# Designing a minibinder against Thermotoga CutA

An exposed β-strand poses a double chemical problem: its backbone needs hydrogen-bond partners, while the side chains around it need surfaces of matching shape and polarity. This site on the divalent-cation tolerance protein CutA, from an unclassified Thermotoga, combined such a strand with greasy, aromatic and charged neighbours. Every structure and binding outcome described here came from computation, with no experimental measurement.

Target sequence: MFIIYSTFLNKEKAVEVGKKLLEDKLIGCFNVFPIISGYWWKGEMVEDEEVGVIFKTSEKSVENVFKRLKELHLAITSFYELEGRVPRSVNELFENGYLLFELEGYEIENESDSVKIVLKKEVDPSYLEPIIPGIKKENGNVSLKIKIRREYM

Starting binder, 79 residues: SRRRRLIVVFKANASSEEEIIRVILEKHPLMKRLRREAKERGYDQVVIVVVVRNDDDDDDEEEVLEFAQQIAEAILDLL

Co-folded model of the target and the binder:
């Protein structure tokens, strides 16, 4: 979770923006507060008032999903190369040292020639598709298919 | 008519509520000066945001900045 701070001319605009960002699920909450500032501007002392806003991201924000998918991809391929089979679960990756910590919200589904990572959290796949090819939304879940079968040359 | 828009994104780190408050107090005067300067240069709409993250977060910096930019653009569209 991280914080975004910005300023607005008045409270009404700040609340309007905060509500819209909440409705669009871009933030988890916001706080509005008045700030009175005093400072020198071109030789004159200025005193004015604005409204500060702290926007806080939700814990379900997607900022870590890209990183977690990259970590899972590496863990799965490493497991496959060293163990000679696909992992049964994300927990198996953790238990055998292929992940440094437990991950919630991700599941593994095996297919005949690939492994599918299924996200068990709400994520808009269009945010990830430009960066991670193969991201899809199927049956209400976002998934990534990993090709694990090596082609011999 | 001419319409000029400006988005400025600052990055800061804070690992406690006290540090967050200090960042806000340090950045607020700078944000005000930048807004006034931008207005003098002919910008009609100015959104300045500070993204504050914990140093202990393992979030990708690029992803954090992209999200901050997205928020700034959303704010700008509502002004």
């Amino acid at each position: 979770m991280f914080i975004i701070y910005s300023t607005f001319l008045n409270k009404e605009k700040a609340v309007e923006v905060g509500k819209k960002l909440l409705e669009d699920k871009l933030i988890g909450c916001f706080n509005v507060f008045p700030i009175i500032s005093g400072y020198w501007w071109k030789g004159e002392m200025v005193e004015d008032e604005e409204v500060g806003v702290i926007f806080k991201t939700s814990e379900k924000s997607v900022e870590n999903v890209f990183k977690r998918l990259k970590e899972l991809h590496l863990a799965i391929t490493s497991f496959y190369e060293l163990e000679g089979r696909v992992p049964r679960s994300v927990n198996e990756l953790f238990e055998n040292g292929y992940l440094l910590f437990e991950l919630e919200g991700y599941e593994i589904e095996n297919e005949s020639d690939s492994v599918k990572i299924v996200l068990k959290k709400e994520v808009d796949p269009s945010y990830l598709e430009p960066i991670i090819p193969g991201i899809k939304k199927e049956n209400g879940n976002v998934s990534l298919k990993i090709k694990i079968r090596r082609e011999y040359m | 008519s001419r319409r000029r828009r400006l988005i400025v994104v600052f990055k800061a780190n804070a690992s406690s509520e006290e540090e967050i408050i200090r960042v806000i107090l340090e950045k607020h005067p700078l944000m005000k000066r930048l807004r006034r300067e931008a207005k003098e240069r002919g910008y009609d709409q100015v959104v300045i945001v500070v993204v504050v993250r914990n140093d202990d977060d393992d979030d990708d910096e690029e992803e954090v900045l992209e999200f901050a930019q997205q928020i700034a653009e959303a704010i700008l569209d509502l002004l």

The binder's strand 2 paired with the target's backbone at Ile3 and Tyr5. Binder helix 1 ran across target Tyr5 toward Tyr39, Trp41 and the acidic Asp48 and Glu50, while helix 2 covered a hydrophobic surface including target Phe2, Ile4 and Leu26. All replacements were made in the binder, and each round was compared with the baseline, meaning the best design up to that point.

## Round 1: Asp58→Pro

Asp58→Pro, in a binder loop, left predicted binding about the same. Aspartate had only grazed target Lys67, and proline only grazed target Lys60. With so little contact, trading a charge for a rigid ring apparently mattered little, and the starting design remained the baseline.

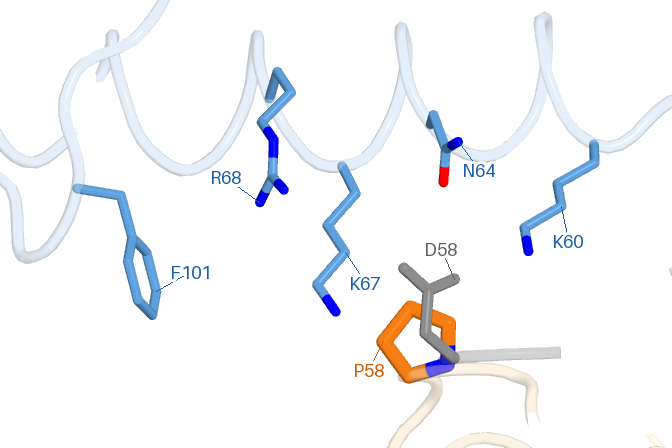
Asp58→Pro near target Lys60, Asn64, Lys67, Arg68 and Phe101, with the old side chain gray, the new one orange and target residues blue. Only one of the repeated predictions is pictured each time, with dashes for its possible hydrogen bonds; the discussion ignores those that don't recur across predictions.

## Round 2: Glu37→His

The prediction hardly moved with Glu37→His in helix 1. Glutamate had no lasting partner, whereas histidine lay against target Trp41, and binder Arg36 reached target Val46. Histidine's flat ring can suit an aromatic neighbour, but the added contact brought no advantage and the replacement was dropped.

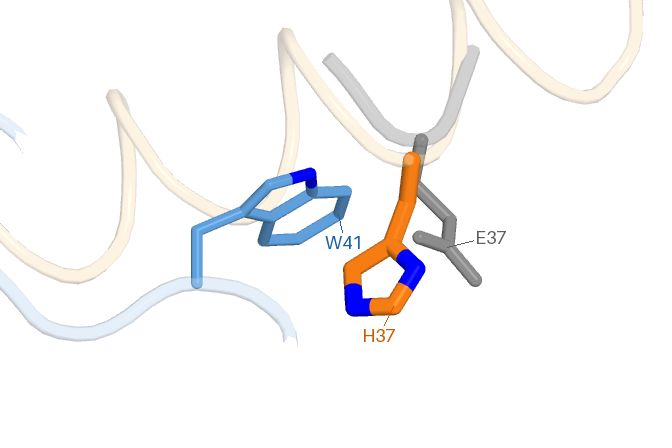
Glu37→His beside target Trp41.

## Round 3: Val50→Leu

Val50→Leu, in strand 2, was predicted to improve binding. Both residues paired with the backbone of target Tyr5 and rested against that tyrosine, so their own contacts did not explain the gain.

The longer side chain may have settled helix 1 differently. Binder Arg35 gained a hydrogen bond to the backbone of target Thr7, and Glu40 lay against and hydrogen-bonded to target Trp41, although binder Met31 left target Ser6. Leu50 entered the baseline.

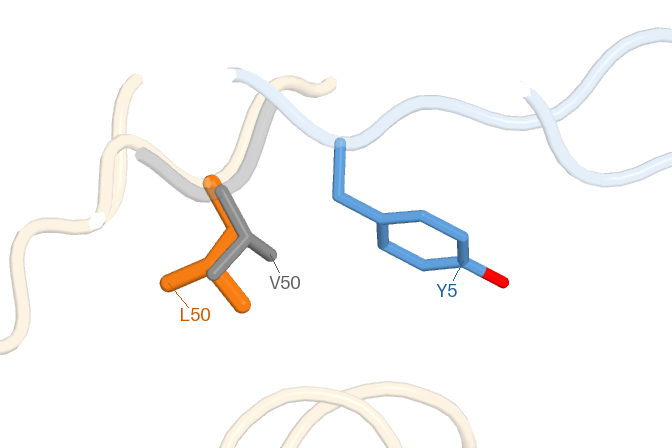
Val50→Leu beside target Tyr5.

## Round 4: Arg36→Ile, Arg53→Glu and Leu79→Phe

Together, Arg36→Ile, Arg53→Glu and Leu79→Phe came out level with the baseline. In helix 1, isoleucine gave up arginine's hydrogen bond to target Tyr39 but lay against both that ring and Trp41. In strand 2, Glu53 only brushed target Phe2, which arginine had covered. Terminal Phe79 met target Lys13 as leucine had. Hydrophobic contact may have offset the losses, and none of these replacements was kept.

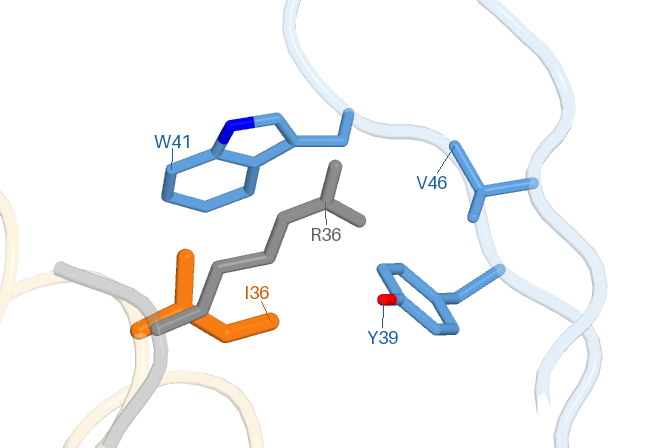
Arg36→Ile among target Tyr39, Trp41 and Val46.

## Round 5: Ile24→Gly

Ile24→Gly was predicted to impair binding severely. From helix 1, isoleucine had nestled against target Tyr5 and Ile54, while glycine scarcely reached Tyr5. Removing the side chain probably left a hydrophobic gap, and glycine's flexibility also tends to weaken helices. New contacts elsewhere, including a salt bridge from binder Glu17 to target Lys56, did not compensate. Ile24 stayed.

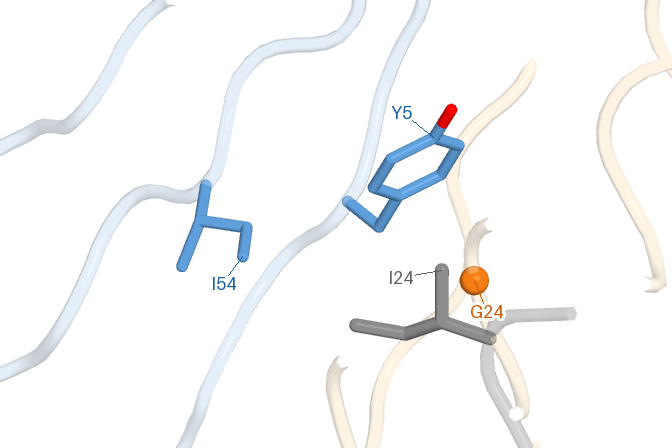
Ile24→Gly beside target Tyr5 and Ile54.

## Round 6: Phe67→Arg

Phe67→Arg, in helix 2, came out ahead in the prediction. Phenylalanine had touched target Phe2, Ile4, Leu26 and Thr57. Arginine retained the Phe2 contact, hydrogen-bonded to the backbone of target Ser58 and formed a salt bridge with target Glu63, while binder Val51 lost touch with target Ile4.

This position lay where hydrophobic surface met polar groups, so a side chain with both carbon and a polar end may have suited it better than a nonpolar ring. Arg67 was carried forward.

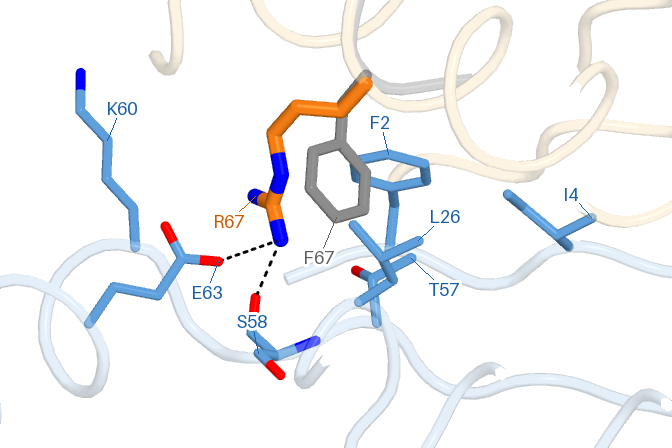
Phe67→Arg among target Phe2, Ile4, Leu26, Thr57, Ser58, Lys60 and Glu63.

## Round 7: Gln45→Ile, Asp58→Pro and Ile71→Val

The combination of Gln45→Ile, Asp58→Pro and Ile71→Val fell behind in the prediction. Positions 45, in strand 2, and 58 had no persistent target contact before or after. In helix 2, the shorter Val71 held target Ile4 but lost Leu21 and Leu26, while binder Asp57 gained a hydrogen bond to the backbone of target Met1. Thinner hydrophobic coverage may have contributed, but no single replacement could be blamed. The set was discarded.

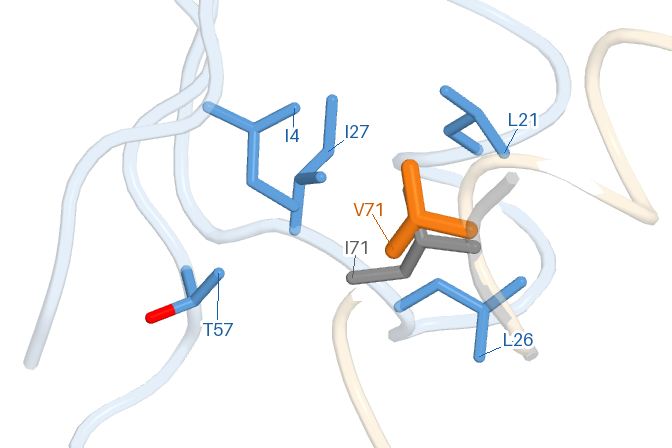
Ile71→Val near target Ile4, Leu21, Leu26, Ile27 and Thr57.

## Round 8: Ile21→Met

Ile21→Met in helix 1 made no appreciable difference to predicted binding. Isoleucine had no regular partner, and the longer, flexible methionine just reached target Ile54. Binder Lys32 also slipped away from target Ser37. The new contact was probably too glancing to matter, and the baseline stood.

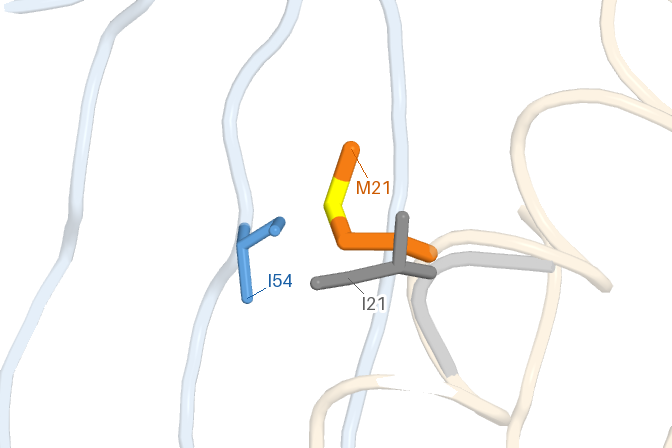
Ile21→Met near target Ile54.

## Round 9: Arg3→Pro, Val52→Ile and Arg53→Lys

Predicted binding held steady with Arg3→Pro, Val52→Ile and Arg53→Lys. Loop position 3 stayed clear of the target. In strand 2, Ile52 preserved the backbone pairing with target Ile3 and added side-chain contact there, while Lys53 lost arginine's faint touch on target Phe2. Valine and isoleucine are both β-branched residues suited to strands, so the similarity made chemical sense. Nothing was retained.

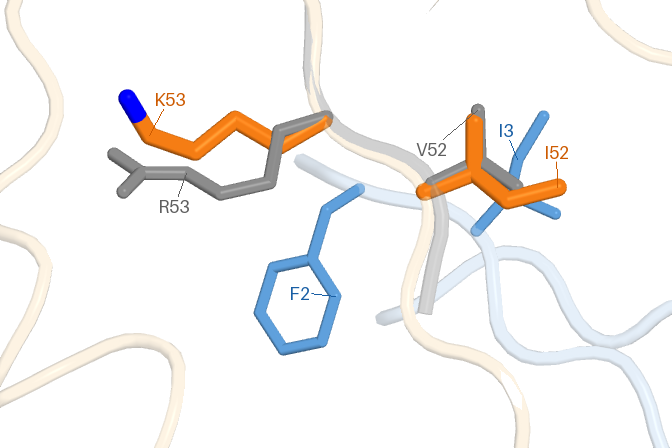
Val52→Ile and Arg53→Lys near target Phe2 and Ile3.

## Round 10: Pro29→Ile, Ile71→Val and Ala74→Thr

Pro29→Ile, Ile71→Val and Ala74→Thr were jointly predicted to improve binding. In helix 1, Ile29 met target Tyr39, where proline had made no lasting contact. In helix 2, Val71 kept target Ile4 and Leu21 but released Leu26, and Thr74 settled against Leu21, which alanine had only skimmed.

Binder Arg33 also reached target Tyr39, Arg36 formed a salt bridge with target Asp48, and Asp59 bonded to the backbone of target Met1. Binder His28, Arg35 and Arg67 lost hydrogen bonds. Fuller coverage of Tyr39 and a more regular helix without proline may have helped, but the credit belonged to the set, especially as Val71 had also appeared in round 7. All three replacements joined the baseline.

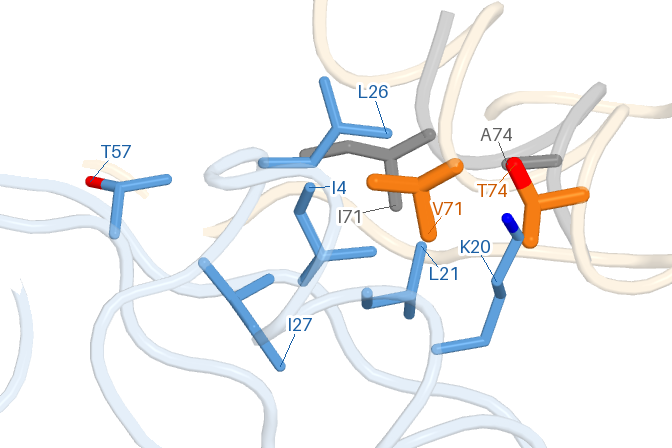
Ile71→Val and Ala74→Thr near target Ile4, Lys20, Leu21, Leu26, Ile27 and Thr57.

## Round 11: Asn54→Phe

Asn54→Phe neither improved nor impaired predicted binding. The loop asparagine had no consistent partner, whereas phenylalanine lay against target Met1 and Ile3. The pairing was chemically reasonable, but hydrophobic contact at this chain end apparently added little, and Asn54 stayed.

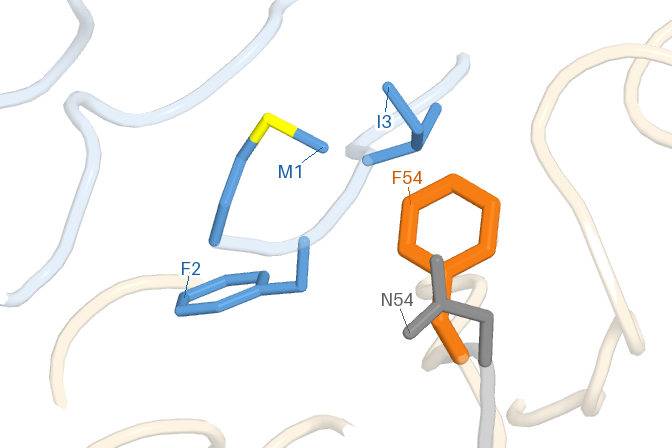
Asn54→Phe near target Met1, Phe2 and Ile3.

## Round 12: Ile48→Val, Val52→Ile and Asn54→Phe

Ile48→Val, Val52→Ile and Asn54→Phe finished about even with the baseline. In strand 2, Val48 kept the backbone hydrogen bond to target Ser6. Ile52 and Phe54 both added contact with target Ile3, and Phe54 also met Met1. Binder Arg35 gained a salt bridge to target Glu50 as Arg36 lost its bridge to target Asp48, and binder Asp59 left target Phe2. These shifts may have cancelled, and the set was not adopted.

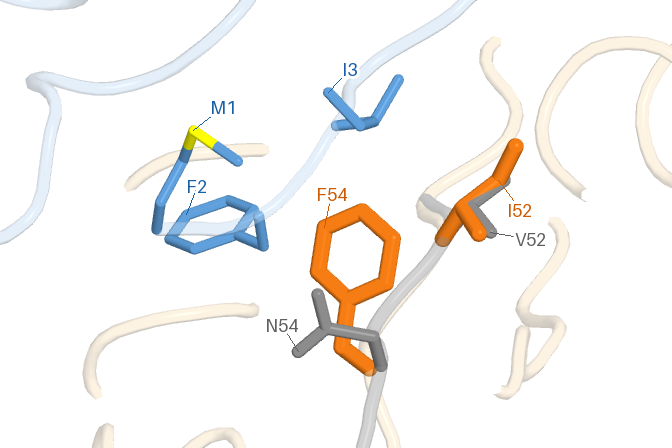
Val52→Ile and Asn54→Phe near target Met1, Phe2 and Ile3.

## Round 13: Val52→Ile, Asn54→Phe and Asp58→Pro

No clear change in the prediction followed Val52→Ile, Asn54→Phe and Asp58→Pro. Ile52 again leaned on target Ile3, but Phe54 now only grazed target Met1, and Pro58 lost aspartate's fleeting contact with target Lys60. The ring's variable placement suggested that it had no well-defined pocket. The baseline was unchanged.

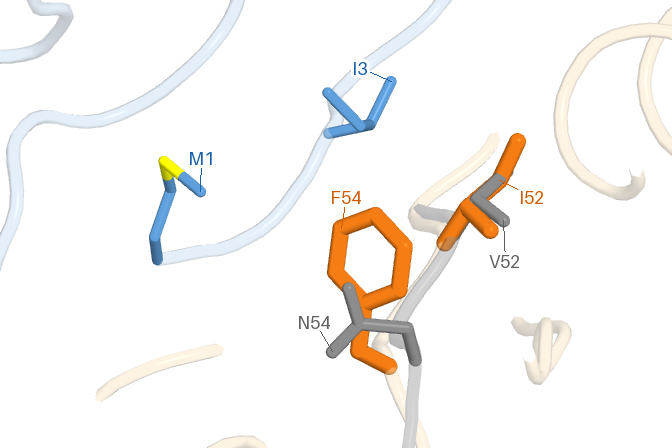
Val52→Ile and Asn54→Phe near target Met1 and Ile3.

## Round 14: Val52→Ile

On its own, Val52→Ile left predicted binding essentially unaltered. The backbone pairing with target Ile3 persisted, and the extra carbon touched that residue. This position seemed to contribute mainly through its backbone, which valine supplied equally well, so Val52 remained.

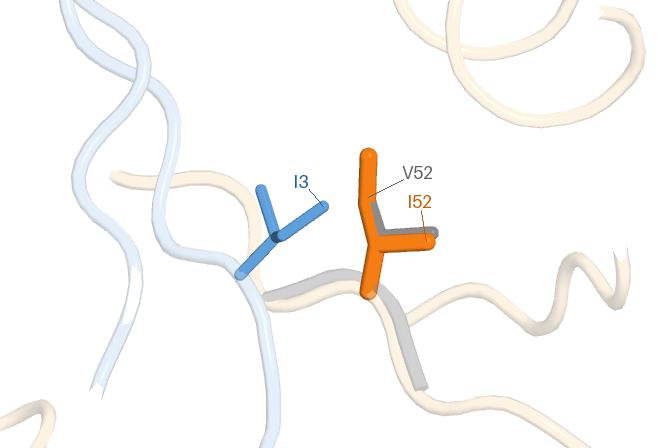
Val52→Ile beside target Ile3.

## Round 15: Glu26→Gln, Ile48→Val and Asp58→Pro

Glu26→Gln, Ile48→Val and Asp58→Pro produced a near tie in the prediction. Position 26, in helix 1, never engaged the target, Val48 maintained its backbone bond to target Ser6, and Pro58 drew away from target Lys60. As in round 12, a bridge from binder Arg35 to target Glu50 replaced the one from binder Arg36 to target Asp48, perhaps an even trade. None was carried forward.

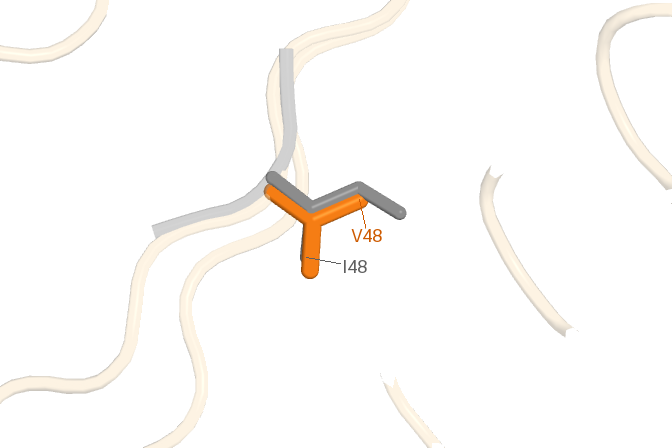
Ile48→Val, with no target residue close enough to be drawn.

## Round 16: Ile20→Ala, Val51→Ala and Asp59→Val

With Ile20→Ala, Val51→Ala and Asp59→Val, the design roughly matched the baseline's predicted binding. Ala20 in helix 1 retained only a trace of isoleucine's contact with target Ile3. Ala51 in strand 2 lost target Phe2 and brushed Ile3 and Ile4. Loop Val59 still touched Phe2 but lost the hydrogen bond to target Met1.

Binder Leu50 also lost side-chain contact with target Tyr5, while binder Glu17 gained a salt bridge to target Lys56. The contacts did not readily explain why so much trimming was tolerated. The baseline was kept.

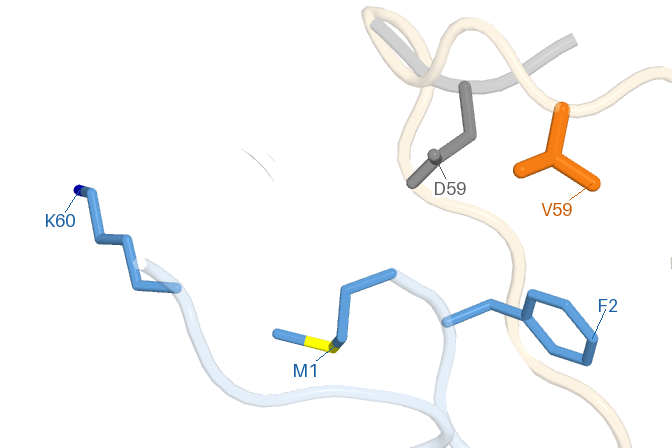
Asp59→Val near target Met1, Phe2 and Lys60.

## Round 17: Leu50→Val, Asp57→Asn and Val71→Ala

Leu50→Val, Asp57→Asn and Val71→Ala together were predicted to impair binding. Val50 kept its contacts with target Tyr5, and Ala71 held target Leu21 but lost Ile4. Loop Asn57 bonded to the backbone of target Met1, which aspartate had only grazed, while binder Asp59 let go of Met1 and Phe2. Undoing round 3 was a plausible cause, as was uncovering Ile4, but their effects could not be separated. The set was rejected.

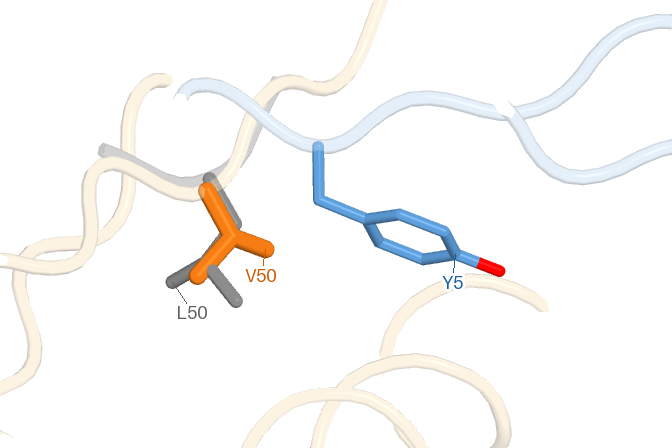
Leu50→Val beside target Tyr5.

## Round 18: Lys32→Glu, Glu40→Gln and Arg67→Thr

The prediction stayed about where it was after Lys32→Glu, Glu40→Gln and Arg67→Thr. In helix 1, Glu32 replaced salt bridges to target Asp48 and Glu50 with like-charge proximity, though it hydrogen-bonded to target Thr7. Gln40 lost its bond to target Trp41 and traded a salt bridge with Lys42 for a hydrogen bond. Thr67 kept target Phe2 but gave up Leu26 and Glu63.

New links from binder His28 to target Glu50 and from binder Glu37 to target Lys42 may have compensated. Alternatively, the lost bridges may have been worth little, since water competes for surface charges. The baseline did not change.

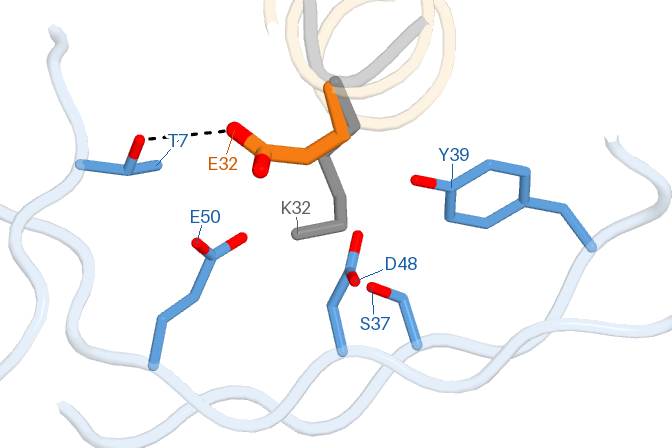
Lys32→Glu near target Thr7, Ser37, Tyr39, Asp48 and Glu50.

## Round 19: Val71→Trp

Val71→Trp came out far behind in the prediction. Tryptophan kept valine's contacts with target Ile4 and Leu21 and added Leu26, Ile27 and Thr57. However, binder Arg67 lost its hydrogen bond to the backbone of target Leu26, and binder Asp59 exchanged target Met1 and Phe2 for a salt bridge with Lys60. The bulky ring probably crowded the site and displaced its neighbours, so touching more residues did not mean fitting better. Val71 stayed.

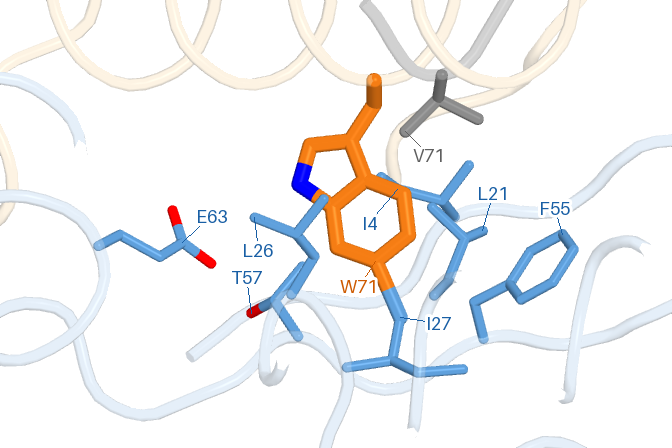
Val71→Trp among target Ile4, Leu21, Leu26, Ile27, Phe55, Thr57 and Glu63.

## What this target wants from a binder

The best design was the baseline from round 10, carrying Pro29→Ile, Val50→Leu, Phe67→Arg, Ile71→Val and Ala74→Thr. It came out far ahead of the start in the prediction, with a confidently modelled interface.

Final binder: SRRRRLIVVFKANASSEEEIIRVILEKHILMKRLRREAKERGYDQVVIVLVVRNDDDDDDEEEVLERAQQVAETILDLL

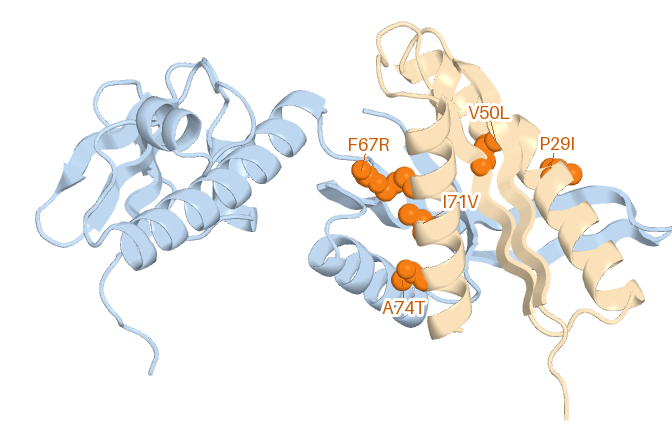
The whole final complex, with the target pale blue, the binder pale orange and side chains that differ from the start shown as orange spheres.

The predictions favored a strand whose backbone bonded to target Ile3, Tyr5 and Ser6 through binder positions 52, 50 and 48. Leucine was preferred to valine at 50, while valine and isoleucine appeared interchangeable at 48 and 52.

Helix 1 did best with a substantial hydrophobic side chain at 24, covering target Tyr5 and Ile54. Binder His28 hydrogen-bonded to target Tyr5 and Ser37, and Ile29, favored as part of a set, covered target Tyr39. Binder Lys32, Arg36 and Glu40 complemented the nearby target charges, although no individual salt bridge proved essential.

On helix 2, the predictions favored a polar-ended residue at 67 that could still touch target Phe2, and a modest aliphatic side chain at 71 against target Ile4 and Leu21, with binder Thr74 alongside. Binder Ile75 and Leu78, never varied, extended the interface to target Phe8 and Val17.

The clearest things to avoid were stripping position 24 to glycine and crowding position 71 with tryptophan. Extra contact from binder positions 21, 37, 52 and 54 brought no predicted benefit.